# An antibody Fv against a DUF2922 domain-containing protein

The starting design is an antibody Fv that sits against a helix, a strand and neighbouring loops of its target, a DUF2922 domain-containing protein from Bacillaceae. All structures and binding outcomes here are computed, not measured.

Target: MTKQLQLGFRTAEGGSMTLNIDHPVEPANAEQVSLVMDTIIEEEVFFTSTGAPLEKRSARLVERHVEDIELI

Starting design: VH: QVQLVQSGAEVKKPGSSVKVSCKASGGNIIVLLISWVRQAPGQGLEYLGEVRLDDGKPNYNKKFKGRVTITADKSTSTAYMELSSLRSEDTAVYYCARILVYGGLKLGVFNYWGQGTMVTVSS VL: DVVMTQSPLSLPVTLGQPASISCRSSQSLLDSYGQYDLNWFQQRPGQSPRRLIYKASRRDSGVPDRFSGSGSGTDFTLKISRVEAEDVGVYYCMQDLQLPYTFGQGTKLEIK

Numbering is sequential along each chain, not an antibody scheme. Binder residues are marked heavy or light, and the rest are the target's.

From CDR-H3, heavy Tyr102, Leu105 and Leu107 cover a hydrophobic surface that includes Ile21, Val36, Ile40 and Phe46. Heavy Ile29 and Ile30 rest on the helix. The light chain meets the strand at Leu19 and Asn20 and follows the loop from Glu44 to Phe47. Each trial alters the baseline, the best design so far.

## The light chain's footprint

Trial 1 is light Y54K, at a framework tyrosine that lies against Glu44 and hydrogen-bonds to its backbone. The swap is predicted to improve binding and enters the baseline. The lysine touches Val45 and engages Glu43 through both a backbone hydrogen bond and a salt bridge. A positive charge probably suits this stretch of three consecutive glutamates.

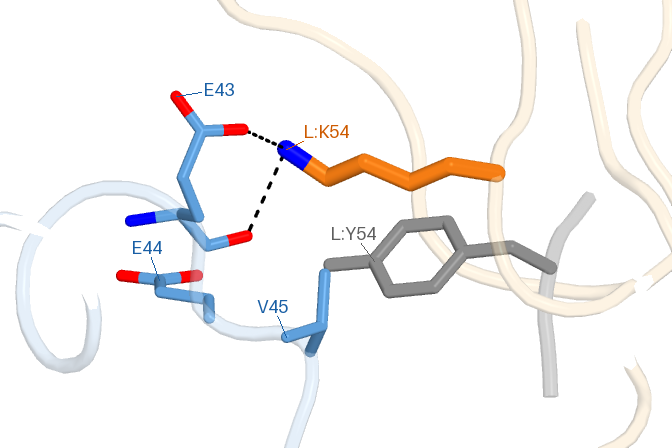
Light Y54K beside Glu43, Glu44 and Val45, with the old side chain gray, the new one orange and target residues blue. Here and below, any dashes link polar atoms that lie close in one sampled model; the text goes by what most predictions agree on, which may be fewer bonds.

Trial 2, light Y33N, replaces a CDR-L1 tyrosine that contacts Leu19 and Phe46 and hydrogen-bonds to the Asn20 backbone. Predicted binding is about the same, so the baseline stands. Asparagine keeps only Phe46, but gains elsewhere, including a salt bridge from heavy Arg98 to Glu43, may compensate.

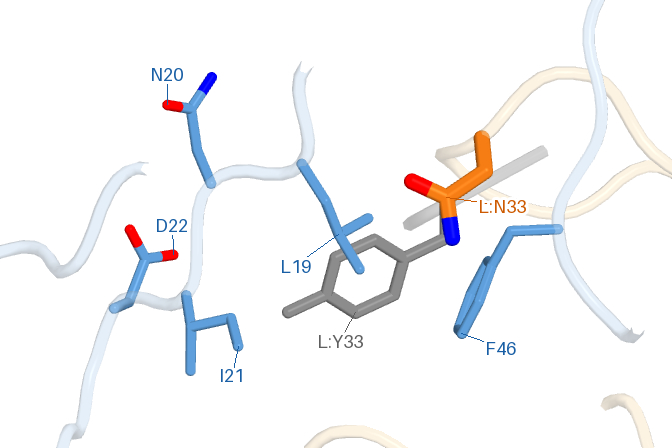
Light Y33N near Leu19, Asn20 and Phe46.

## CDR-H3 between strand and helix

In trial 3 the swap is heavy Y102M. The tyrosine nestles among Leu5, Ile21, Pro24, Val25, Gln32 and Val36, with a hydrogen bond to the Val25 backbone. The change is predicted to impair binding severely. The pose shifts, and methionine lies on Leu19, Ile21, Ile40 and Phe46, suggesting that a flexible hydrophobic chain cannot hold the tyrosine's site.

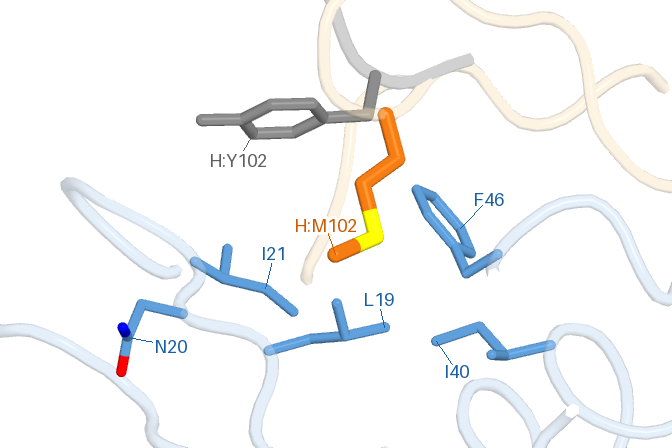
Heavy Y102M near Leu19, Ile21, Ile40 and Phe46, with the old binder laid onto the new pose.

Trial 4, heavy L107A, shortens a leucine resting on Val36, Thr39 and Ile40. This is predicted to impair binding. Alanine reaches only Thr39, probably leaving the helix's hydrophobic face poorly covered.

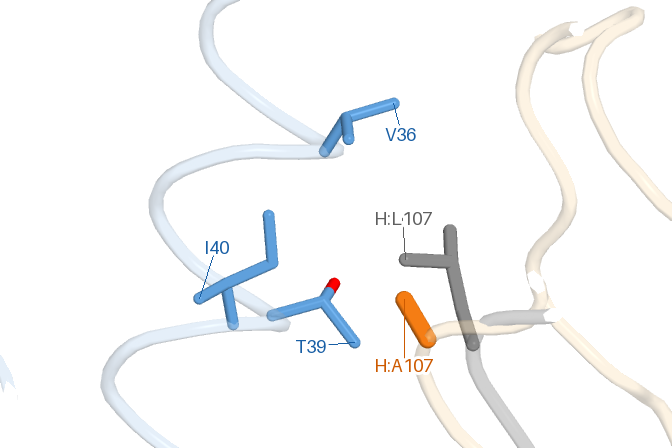
Heavy L107A facing Val36, Thr39 and Ile40.

Trial 5 makes heavy L100I, where the baseline's leucine only grazes Thr39. Predicted binding hardly moves, and the swap is not kept. Isoleucine grazes the same residue, so branching seems to matter little here.

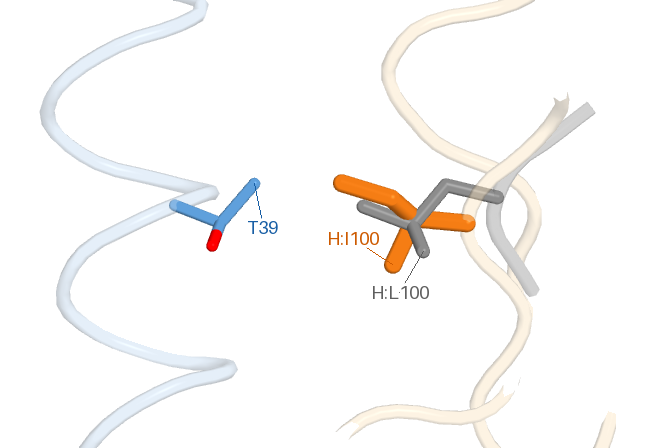
Heavy L100I beside Thr39.

Trial 6, heavy Y102L, returns to the tyrosine that sits between Ile21 and Val36 and bonds to Val25. It is predicted to impair binding greatly. In a shifted pose, leucine touches just Ile21 and Phe46. Like methionine, it offers neither ring nor hydroxyl, and hydrophobicity alone appears insufficient.

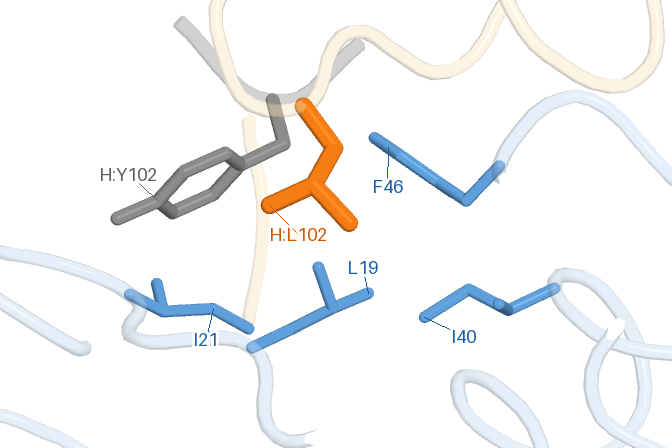
Heavy Y102L near Ile21 and Phe46, with the old binder overlaid on the new pose.

Trial 7, heavy Y102F, removes only the hydroxyl from that tyrosine, the partner of the Val25 backbone. The swap is predicted to impair binding sharply. Phenylalanine retains most of the ring's neighbours but loses Pro24 and the hydrogen bond. The backbone bond from heavy Gly104 to Asp22 and the light Lys54 salt bridge also go. The hydroxyl probably helps fix the loop in place.

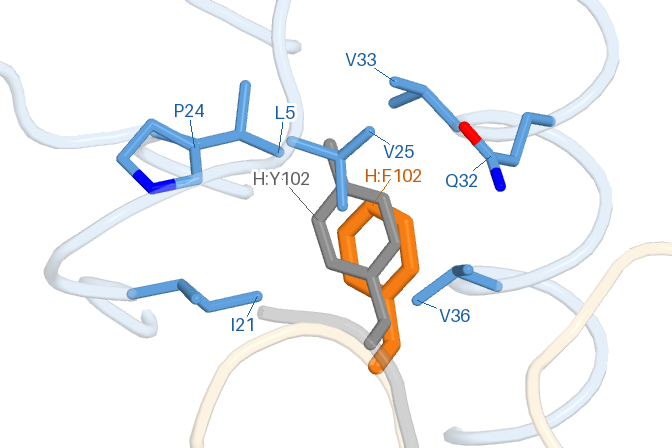
Heavy Y102F among Leu5, Ile21, Pro24, Val25, Gln32 and Val36.

Heavy L105Y, in trial 8, enlarges a leucine touching Ile21 and Phe46. It is predicted to impair binding. The tyrosine trades Ile21 for Val45, and heavy Gly104 loses its bond to Asp22, so the larger ring may draw the loop away from the strand.

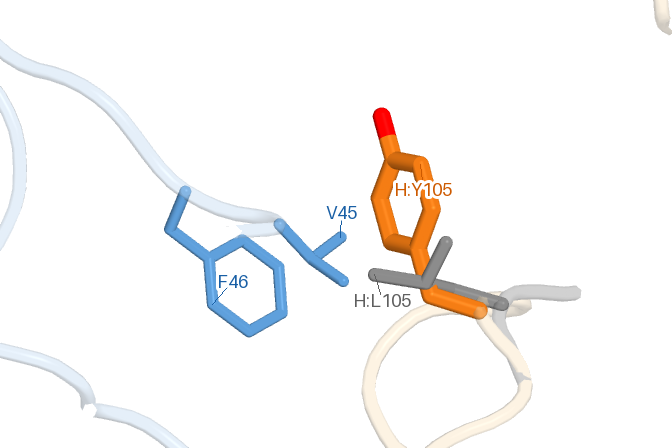
Heavy L105Y by Val45 and Phe46, with the old binder laid onto the new pose.

## The acidic stretch and the hydrophobic surface

The baseline still carries only light Y54K. Trial 9, light K54S, replaces that lysine, which contacts Glu43 and Val45. Serine is predicted to impair binding. It merely brushes Val45, apparently lacking the reach and charge to engage Glu43.

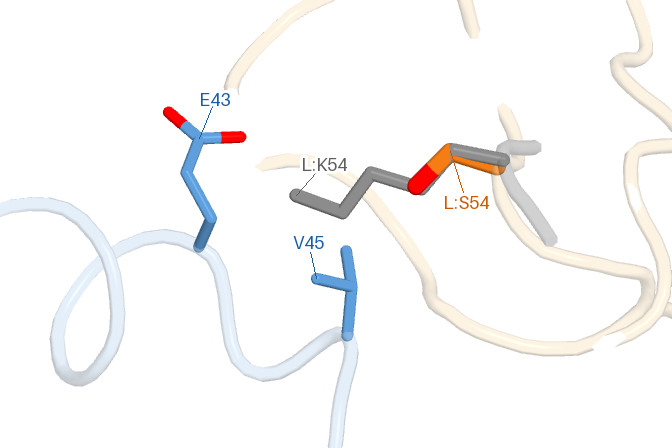
Light K54S near Glu43 and Val45.

Trial 10 is heavy Y102V, at the ring that spans Leu5, Ile21 and Val36 and bonds to Val25. This is predicted to impair binding drastically. No reliable pose emerges, so new contacts cannot be described, though the result fits a need for both ring and hydroxyl.

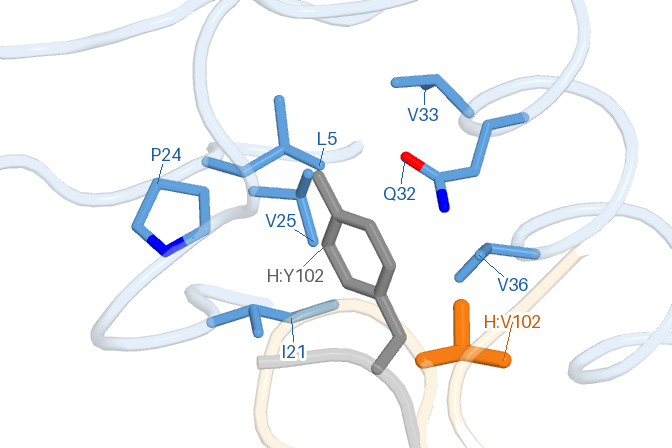
Heavy Y102V laid onto the earlier design's pose, near Leu5, Ile21, Val25 and Val36.

In trial 11, heavy L107Y puts a ring where leucine meets Val36, Thr39 and Ile40. The swap is predicted to impair binding by a wide margin, and the binder's placement is uncertain. Tyrosine may be too bulky, which, together with the alanine result, suggests a site for a medium-sized side chain.

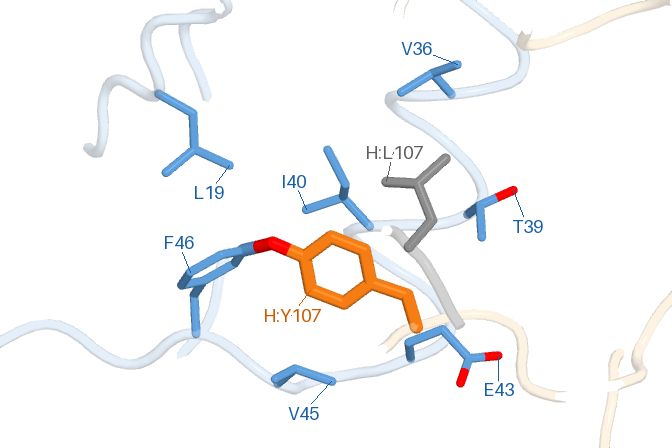
Heavy L107Y with Val36, Thr39, Ile40 and Phe46 nearby.

## Along the helix

Trial 12, heavy I30L, changes a CDR-H1 isoleucine lying on Leu35 and Val36. Its isomer is predicted to impair binding. Leucine touches Thr39 instead, and heavy Ile29 loses its backbone hydrogen bond to Gln32. Since size is unchanged, shape is the likely cause.

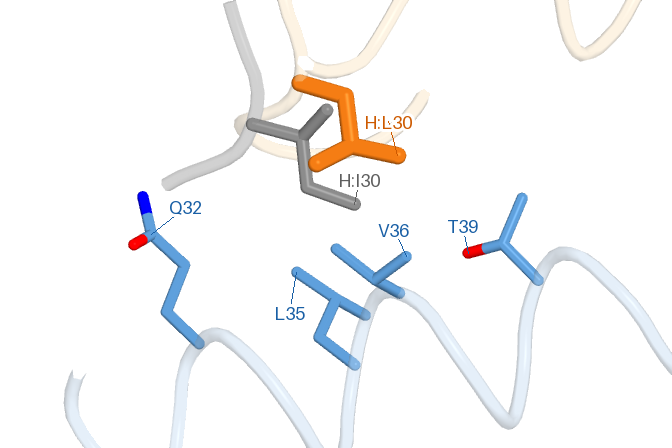
Heavy I30L alongside Gln32, Leu35, Val36 and Thr39.

Trial 13, heavy L100G, removes the side chain that skims Thr39. Predicted binding is essentially unchanged, and the baseline keeps leucine. Glycine makes no lasting target contact. As with isoleucine, the position seems to contribute little.

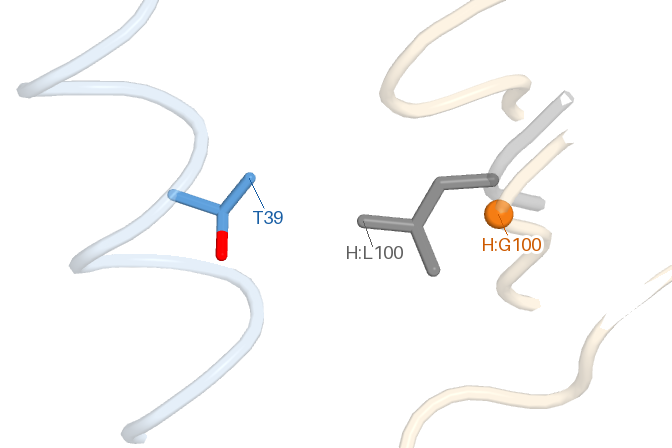
Heavy L100G beside Thr39.

Trial 14 makes heavy N111D, at a CDR-H3 asparagine in marginal contact with Glu43. It is predicted to improve binding and joins the baseline. Aspartate has no persistent target contact, although light Gln35 regains a hydrogen bond to the Val45 backbone. That bond also appears in trials 12 and 13 without benefit, so the contacts do not explain the gain.

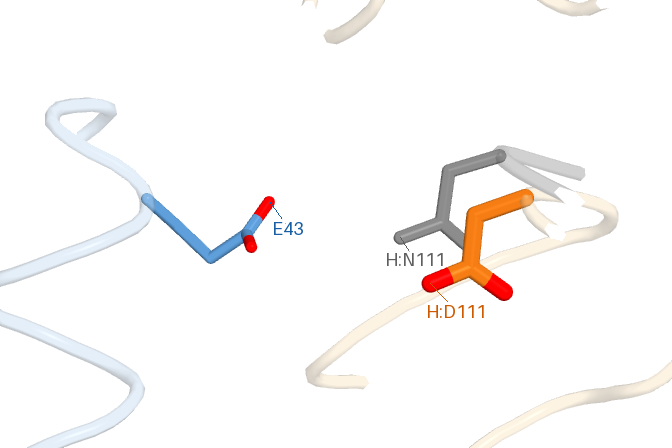
Heavy N111D near Glu43.

Trial 15, heavy G108K, adds a side chain at a CDR-H3 glycine with no consistent target contact. This swap is predicted to improve binding and is carried forward. The lysine lies against Thr39 and Glu43 and forms salt bridges with Glu42 and Glu43. It probably helps by adding complementary charge without displacing existing contacts.

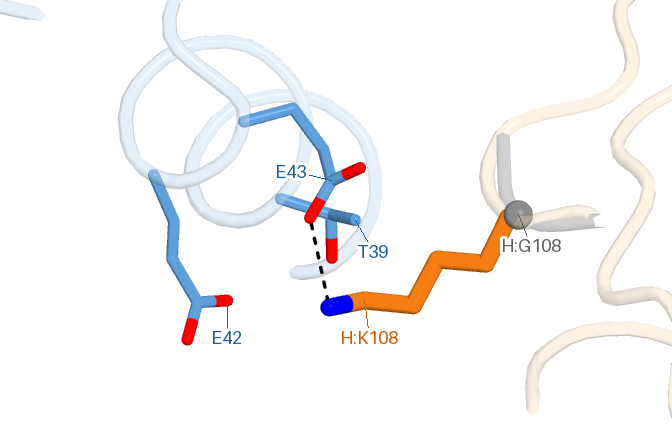
Heavy G108K beside Thr39, Glu42 and Glu43.

Trial 16, light K54Y, restores the original tyrosine in place of the lysine that touches Val45 and pairs with Glu43. The reversal is predicted to impair binding, so lysine stays. Tyrosine keeps both neighbours and the backbone hydrogen bond but cannot form the salt bridge, and light Arg51 loses its own bridge to Glu43. With serine's result, this points to charge as the lysine's advantage.

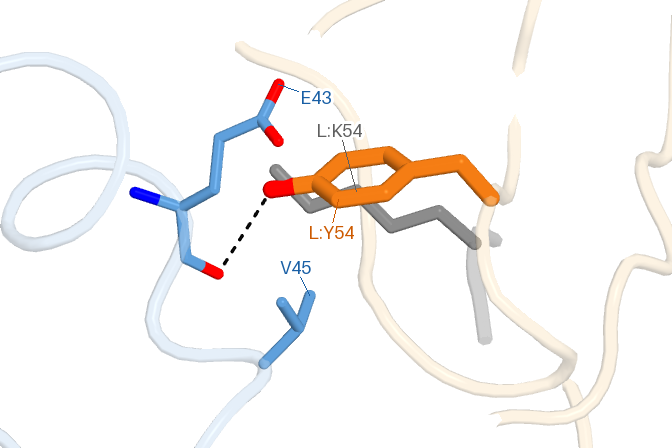
Light K54Y next to Glu43 and Val45.

## The whole interface

The best design combines light Y54K with heavy G108K+N111D and is predicted to bind far better than the start, with a confidently modelled interface.

Final design: VH: QVQLVQSGAEVKKPGSSVKVSCKASGGNIIVLLISWVRQAPGQGLEYLGEVRLDDGKPNYNKKFKGRVTITADKSTSTAYMELSSLRSEDTAVYYCARILVYGGLKLKVFDYWGQGTMVTVSS VL: DVVMTQSPLSLPVTLGQPASISCRSSQSLLDSYGQYDLNWFQQRPGQSPRRLIKKASRRDSGVPDRFSGSGSGTDFTLKISRVEAEDVGVYYCMQDLQLPYTFGQGTKLEIK

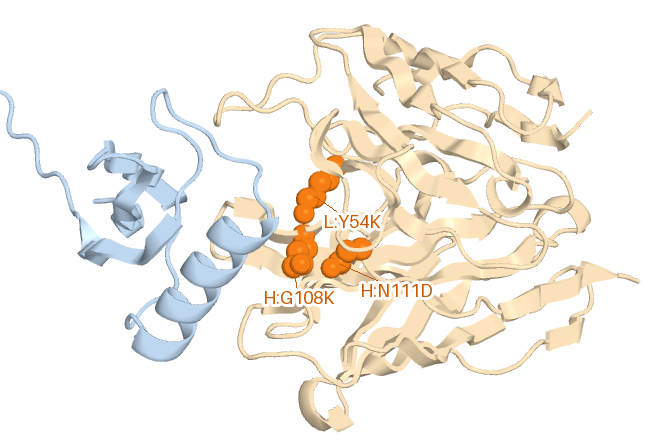
The final complex, with the target pale blue, the binder pale orange and side chains that differ from the start as orange spheres.

On the target's hydrophobic surface, the predictions favor a precise fit. Above all they favor tyrosine at heavy 102, with its ring packed and its hydroxyl bonded to the Val25 backbone. Around it they prefer leucines at heavy 105 and 107 and isoleucine at heavy 30. Facing Glu42 and Glu43, they favor long, positive side chains, supplied by lysines at light 54 and heavy 108, while light Arg51 and Arg58 pair with Glu43 and Glu44. Aspartate is preferred at heavy 111 for unclear reasons, and heavy 100 and light 33 tolerate the swaps tried.

The predictions argue against replacing heavy Tyr102, even with phenylalanine, shrinking heavy Leu107, putting tyrosine at heavy 105 or 107, altering the branching at heavy 30, or giving up the positive charge at light 54.